Researcher: The target is a DUF2384 domain-containing protein from Pseudomonadota.

Target sequence: MSTAVFDPVAKSDSPFWQEIGVASRGPRLYAQIEKGLPFKTFKTLSTMTGINQQDLSEIVAIASATLQRRNKAGRFSKDESDRIYRLAHLLDSAIELFEGDRDAAKRWISKPIRGLGGARPVDMIGTYAQSEAVFDLIGRLEHGVFS

Starting minibinder: MSLEEIFEKLEKLFEEDQERNLKRFKELQEKDPEKAAEELRKSVEKSERRRNKFIAIYLLENQEEKERWIEKMPEPEREEQRKVLEELERRVSR

In silico complex, binder last:
Amino acid sequence: MSTAVFDPVAKSDSPFWQEIGVASRGPRLYAQIEKGLPFKTFKTLSTMTGINQQDLSEIVAIASATLQRRNKAGRFSKDESDRIYRLAHLLDSAIELFEGDRDAAKRWISKPIRGLGGARPVDMIGTYAQSEAVFDLIGRLEHGVFS
Amino acid sequence: MSLEEIFEKLEKLFEEDQERNLKRFKELQEKDPEKAAEELRKSVEKSERRRNKFIAIYLLENQEEKERWIEKMPEPEREEQRKVLEELERRVSR
């Protein structure tokens, strides 16, 4: 018998969040980030985005030497985990934008976008300020014309 | 994906949505005409928002294709559609 109360992933979490083992929001997410996301989460995101780990570490602003240490340690720091979470959030938001089409979302986040000054969405999550621009754009695409 | 392929996908999605909307309308209309009219209105609005979303996504990737897209419209709708696209671009650009 499944118990949503004891499920580490929230009731509203999509298969995407379950696959990476991260709560999409709320106190469980905060605790996971404080503890540090497991290296496995980063590996799974590398596979899902089709971006190799070296390039992906640059995207989430983790130096190559640091990535090697995190691989051995098995977990990221809090700040690194926050950036990795933003990458996951971007991919999830793009999947929703494309109504579940993961291949389209994967391609879109790696394409230069005029609404971002020619930057790729994935290159805009290394700092909070840049990520606001990307999530604002996605929000406008989802809701903007009629609101 | 080319402009033509995107248009074909959008037209197919819109036609499928409208076919589904019409079936639901006919099924509900005999039982509850006011509810049927309201459901149809909501479904059409949802279909239009969905179409506009994908047009906006495409235009952000391919500005030079905008005029070609507009010119495939019948003349009465061409200027109206241009205004819609310009507003979409304005809202998504900063």

Modeller: All structures and binding changes here are computed predictions, unconfirmed by measurement.

Researcher: The first step is Ser93Thr, in the binder's fourth helix. The serine grazes target Arg140.

Modeller: This is predicted to strengthen binding, so it becomes the template, the best design so far. Thr93 brushes target Arg114, Gly115 and Arg140; its extra methyl may improve the fit.

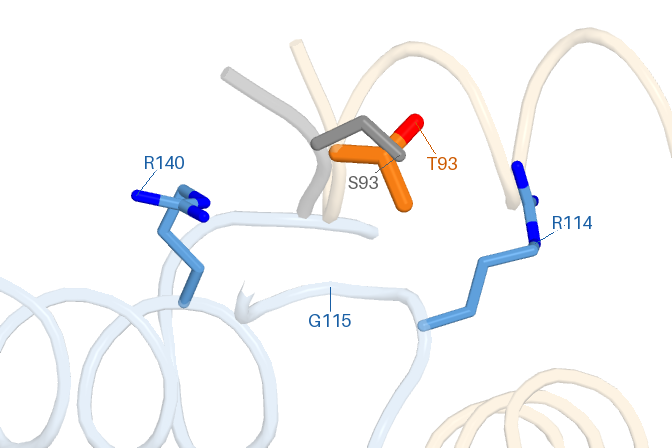
Ser93Thr near target Arg114, Gly115 and Arg140, with the old side chain gray, the new one orange and target residues blue. The close-ups each come from a single predicted structure, whose polar contacts are dashed; the text follows the consensus of the predictions, so the two can differ.

Researcher: What about Gln29Phe with Asn52Met? Gln29, in helix 1, has no lasting target contact; Asn52, in helix 2, skims target Phe146.

Modeller: The modelled interaction is essentially unchanged, and the template stays. Met52 rests against Phe146 without evident benefit, while Phe29 makes no lasting contact either.

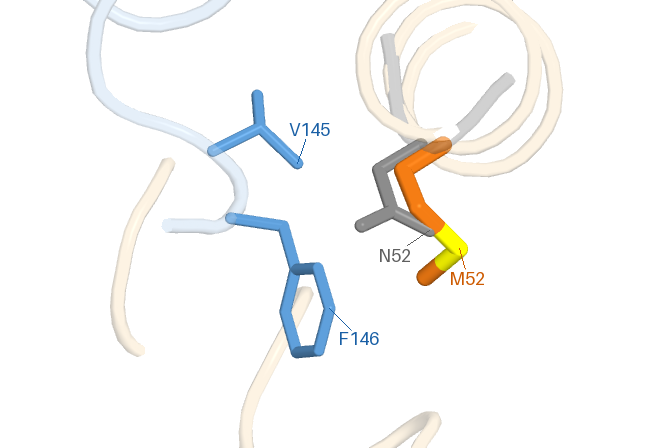
Asn52Met beside target Val145 and Phe146.

Researcher: Next come Arg50Glu, Phe54Tyr and Glu89Asp. In helix 2, Arg50 forms a salt bridge with target Glu99, and Phe54 lies against target Phe98 and Glu99. Glu89, in helix 4, pairs with target Arg114.

Modeller: They are predicted to destabilize the complex severely, leaving no reliable binding arrangement. Glu50 would plausibly repel Glu99, though the added hydroxyl or shortened acid could also contribute.

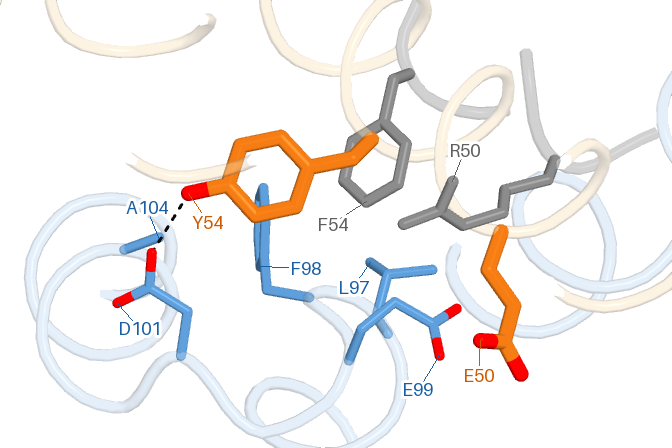
Phe54Tyr and Arg50Glu near target Leu97, Phe98 and Glu99.

Researcher: And Arg50Glu with Lys53Leu and Ile57Val? Besides Arg50's salt bridge, Lys53 pairs with target Glu99 and Glu142 and hydrogen-bonds to target Leu97's backbone. Ile57 nestles against target Leu97, Phe98 and Leu141.

Modeller: The modelled interaction gets far weaker, with no dependable placement. Losing both positive charges and trimming a hydrophobic contact could each hurt.

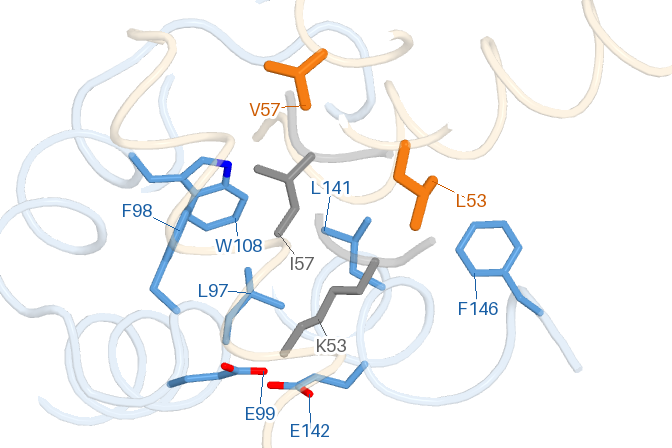
Lys53Leu and Ile57Val overlaid on the template's pose, near target Leu97, Phe98, Glu99 and Leu141.

Researcher: How about Asn52Gln and Glu89Trp? Asn52 lightly touches target Phe146, and Glu89 has its salt bridge to target Arg114.

Modeller: The pair is predicted to weaken binding. Gln52 meets Phe146 and Trp89 leans on Arg114, but the salt bridge is gone, and binder Arg94 approaches the like-charged target Arg140. Poorer charge matching may outweigh the packing.

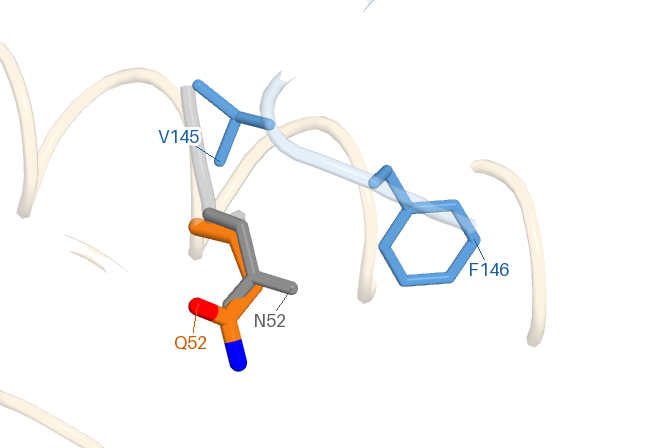
Asn52Gln beside target Val145 and Phe146.

Researcher: Now Lys53Ile with Glu61Leu. Lys53 bridges target Glu99 and Glu142. Glu61, late in helix 2, hydrogen-bonds to target Trp108, pairs with Lys111 and touches Ile113.

Modeller: Predicted binding weakens drastically, and the binder's position becomes uncertain. Neither hydrocarbon side chain can form salt bridges or hydrogen bonds, a likely cause.

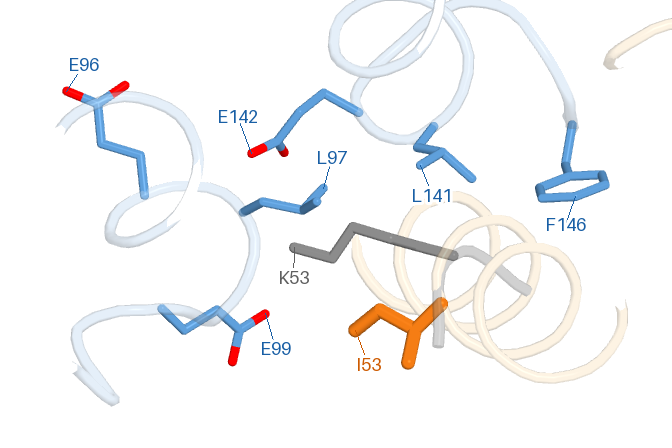
Lys53Ile overlaid on the template's pose, near target Leu97, Glu99 and Glu142.

Researcher: What do Ile57Arg and Leu88Met do? Ile57 sits against target Leu97, Phe98 and Leu141; Leu88, in helix 4, contacts target Val145.

Modeller: They are predicted to destabilize the complex greatly, and no trustworthy arrangement emerges. Burying a charge in that oily patch is probably costly, although Met88's share is unknown.

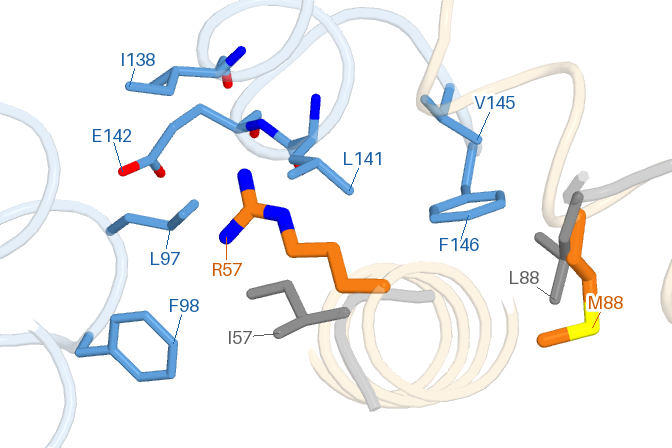
Ile57Arg and Leu88Met overlaid on the template's pose, near target Leu97, Phe98, Leu141 and Val145.

Researcher: And Ala56Ile alone? This helix 2 alanine only just reaches target Leu141.

Modeller: The modelled interaction gets weaker. Ile56 still only grazes Leu141, so its bulk adds little contact. Binder Arg94 nears target Arg140 again, but the contacts offer no clear explanation.

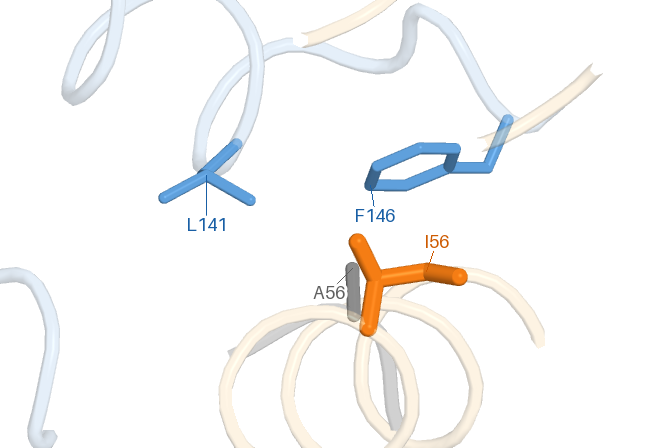
Ala56Ile near target Leu141 and Phe146.

Researcher: Next are Glu61Gln and Gln63Pro. Glu61 engages target Trp108, Lys111 and Ile113; Gln63, at the start of helix 3, hydrogen-bonds to target Arg114.

Modeller: Together they are predicted to stabilize the complex, and both enter the template. Gln61 hydrogen-bonds to the backbones of Trp108 and Lys111 and still touches Ile113, while Pro63 rests on Arg114. Binder Glu48, Asn52 and Val84 also gain contacts at target Phe146 or Ser147. An amide can donate hydrogen bonds to backbone carbonyls, and proline may steady the helix start, but neither substitution can be credited alone.

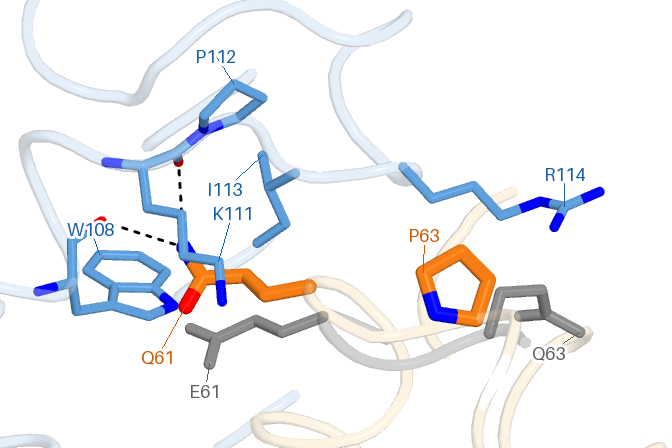
Glu61Gln and Gln63Pro near target Trp108, Lys111, Ile113 and Arg114.

Researcher: What of Gln81Met, in helix 4? The glutamine has no persistent target contact.

Modeller: Predicted binding holds about level, so the template stands. Met81 reaches target Phe146, but binder Glu87 and Arg91 lose it, suggesting that contacts are merely traded.

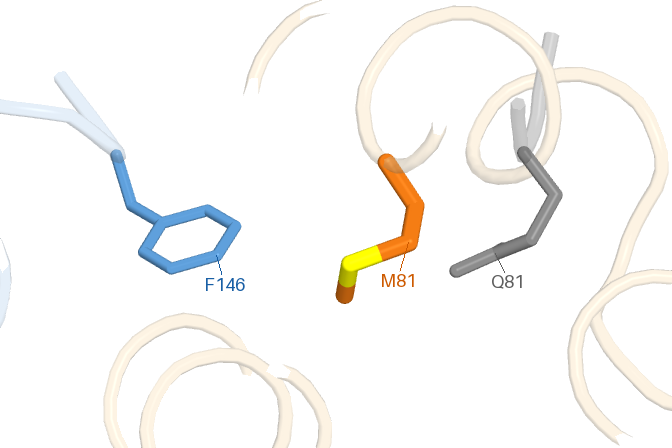
Gln81Met near target Phe146, with the old binder overlaid on the new pose.

Researcher: And Thr93Lys? The threonine now lies against target Gly115.

Modeller: That is predicted to weaken binding. Lys93 sits near target Arg114, where the positive charges probably repel, and binder Asn52 loses its hydrogen bond to target Phe146's backbone.

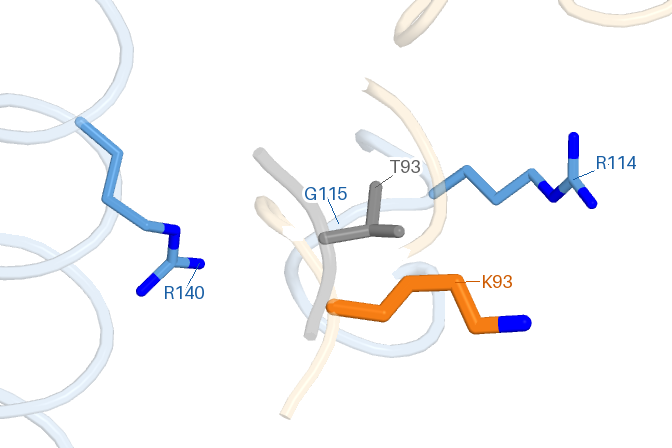
Thr93Lys near target Arg114, Gly115 and Arg140.

Researcher: Then Gln61Leu, replacing the amide bonded to the backbones of target Trp108 and Lys111?

Modeller: The modelled interaction gets much weaker, and the binder cannot be placed reliably. Leucine is similar in size, so the lost hydrogen bonding, which glutamate also supplied, is the likely cause.

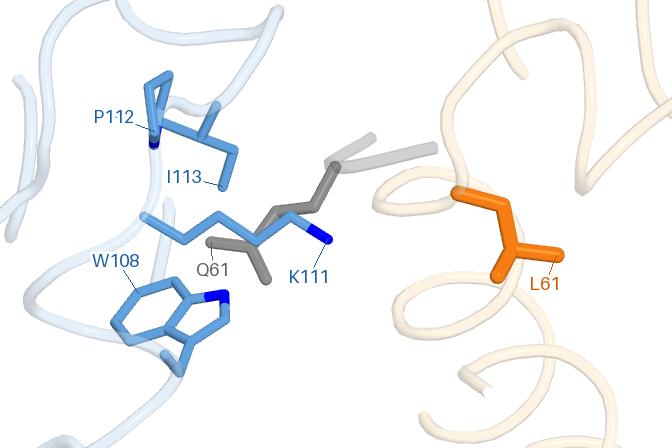
Gln61Leu overlaid on the template's pose, near target Trp108, Lys111 and Ile113.

Researcher: How does Thr93Leu fare, given threonine's contact with target Gly115?

Modeller: It is predicted to leave binding much the same, and Thr93 stays. Leu93 lies along target Arg114, while binder Val84, Glu87 and Arg91 lose target Phe146. The position seems to tolerate a larger side chain if it is uncharged.

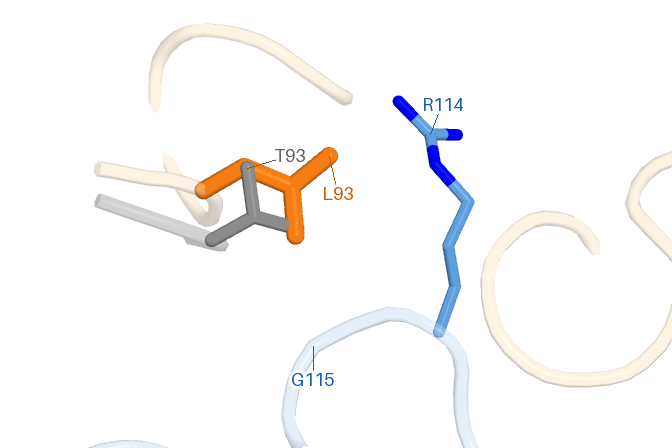
Thr93Leu near target Arg114 and Gly115.

Researcher: Now Asn52Arg with Val92Gly. Asn52 touches target Val145 and bonds to Phe146's backbone. Val92, in helix 4, contacts target Arg140 and Leu141, and its backbone hydrogen-bonds to that arginine.

Modeller: This step is predicted to destabilize the complex. Arg52 finds no stable partner, and Gly92 only brushes Arg140 and the target loop around Gly115. Glycine removes packing and may loosen the helix, though the two effects aren't separated.

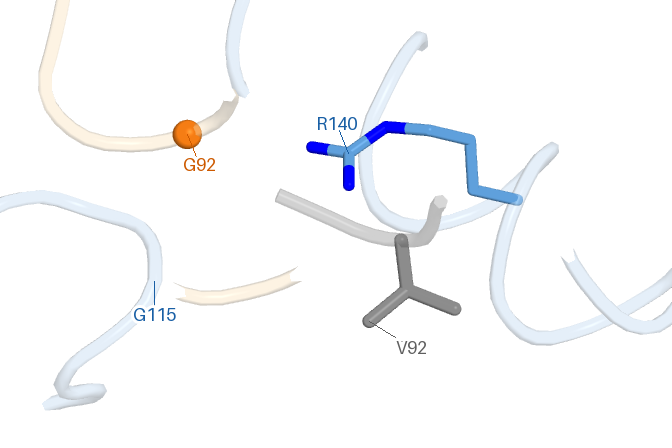
Val92Gly near target Gly115 and Arg140, with the old binder overlaid on the new pose.

Researcher: What about Ile57Phe, at the patch formed by target Leu97, Phe98 and Leu141?

Modeller: It is predicted to weaken binding sharply, with no credible arrangement remaining. Phenylalanine is hydrophobic too, so the site probably demands a particular size and shape.

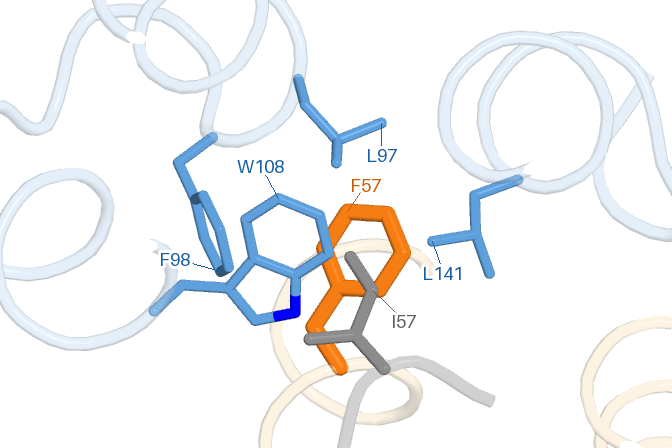
Ile57Phe near target Leu97, Phe98, Trp108 and Leu141.

Researcher: And Ile57Trp, Val84Met and Val92Leu? Ile57 occupies that patch, Val84 touches target Phe146, and Val92 meets target Arg140 and Leu141.

Modeller: The modelled interaction gets far weaker, and placement is again unreliable. All three side chains grow; crowding by Trp57 would fit the phenylalanine result, without clearing the others.

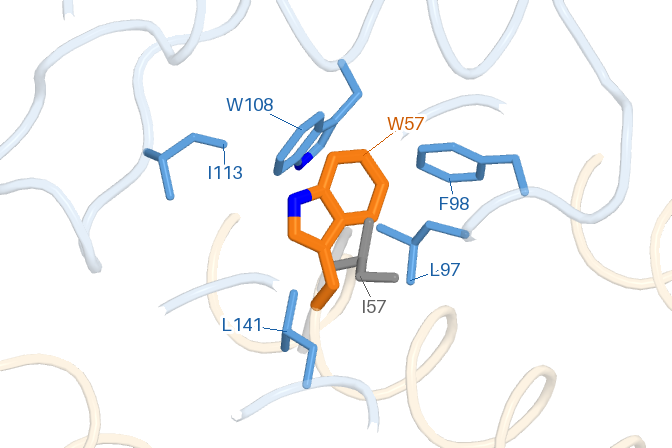
Ile57Trp near target Leu97, Phe98, Trp108 and Leu141.

Researcher: What about Glu48Ile, Asn52Arg and Ala56Val, all in helix 2? Glu48 touches target Ser147, Asn52 engages target Val145 and Phe146, and Ala56 skims target Leu141.

Modeller: The trio is predicted to strengthen binding and becomes the template. Ile48 makes no lasting contact, but Arg52, Val56 and the existing Lys53 gather against Phe146, while Val84, Glu87 and Arg91 release it. Helix 2 may cradle that ring better, though no single substitution is isolated. Arg52 and a larger residue 56 each appeared in less favorable designs, so context or exact size seems to matter.

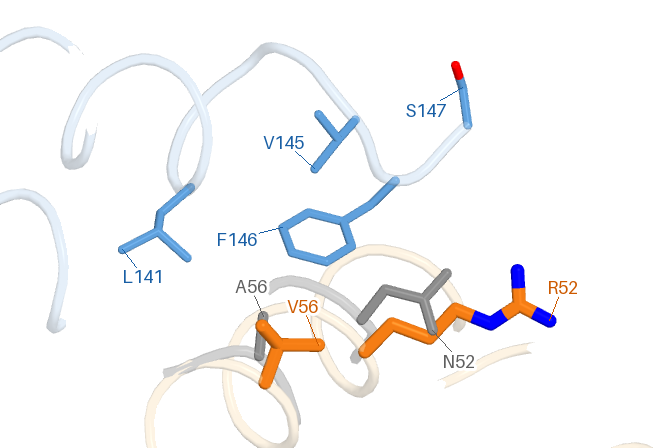
Asn52Arg and Ala56Val near target Leu141, Val145, Phe146 and Ser147.

Researcher: Which design is best overall?

Modeller: This last one, carrying Glu48Ile, Asn52Arg, Ala56Val, Glu61Gln, Gln63Pro and Ser93Thr. It is predicted to bind far more strongly than the start, with a confidently modelled interface.

Final sequence: MSLEEIFEKLEKLFEEDQERNLKRFKELQEKDPEKAAEELRKSVEKSIRRRRKFIVIYLLQNPEEKERWIEKMPEPEREEQRKVLEELERRVTR

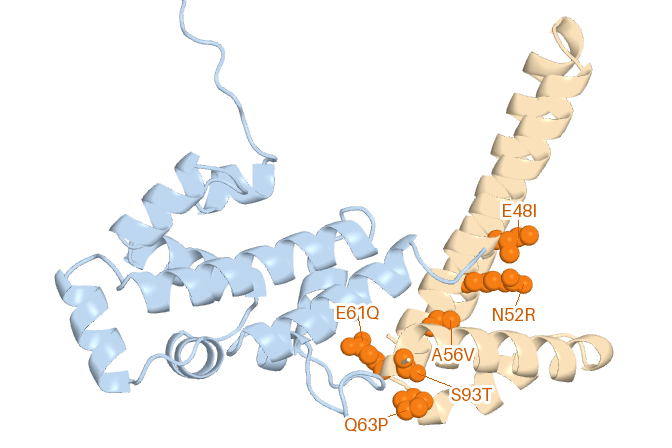
The final complex, with the target pale blue, the binder pale orange and side chains that differ from the start as orange spheres.

Researcher: So what does this target want from a binder?

Modeller: The predictions favor a compact hydrophobic core, with binder Ile57 against target Leu97, Phe98 and Leu141, flanked by Phe54 and Leu60. Beside it, they favor positive side chains at binder positions 50 and 53, facing target Glu99 and, for Lys53, Glu142. Position 61 needs a hydrogen-bonding side chain for the target's Trp108 and Lys111, with glutamine alongside Pro63 faring best.

At the edges, the preferred design surrounds target Phe146 with binder Arg52, Val56 and Leu88, keeps Val92 on target Leu141, pairs Glu89 with target Arg114 and has uncharged threonine at 93.

The clearest things to avoid are an aromatic ring at 57, leucine at 61, lysine at 93 and, at least on its own, isoleucine at 56. Charge at 57, loss of the positive charges at 50 and 53, and glycine at 92 also look unfavorable, though that evidence comes only from combined substitutions.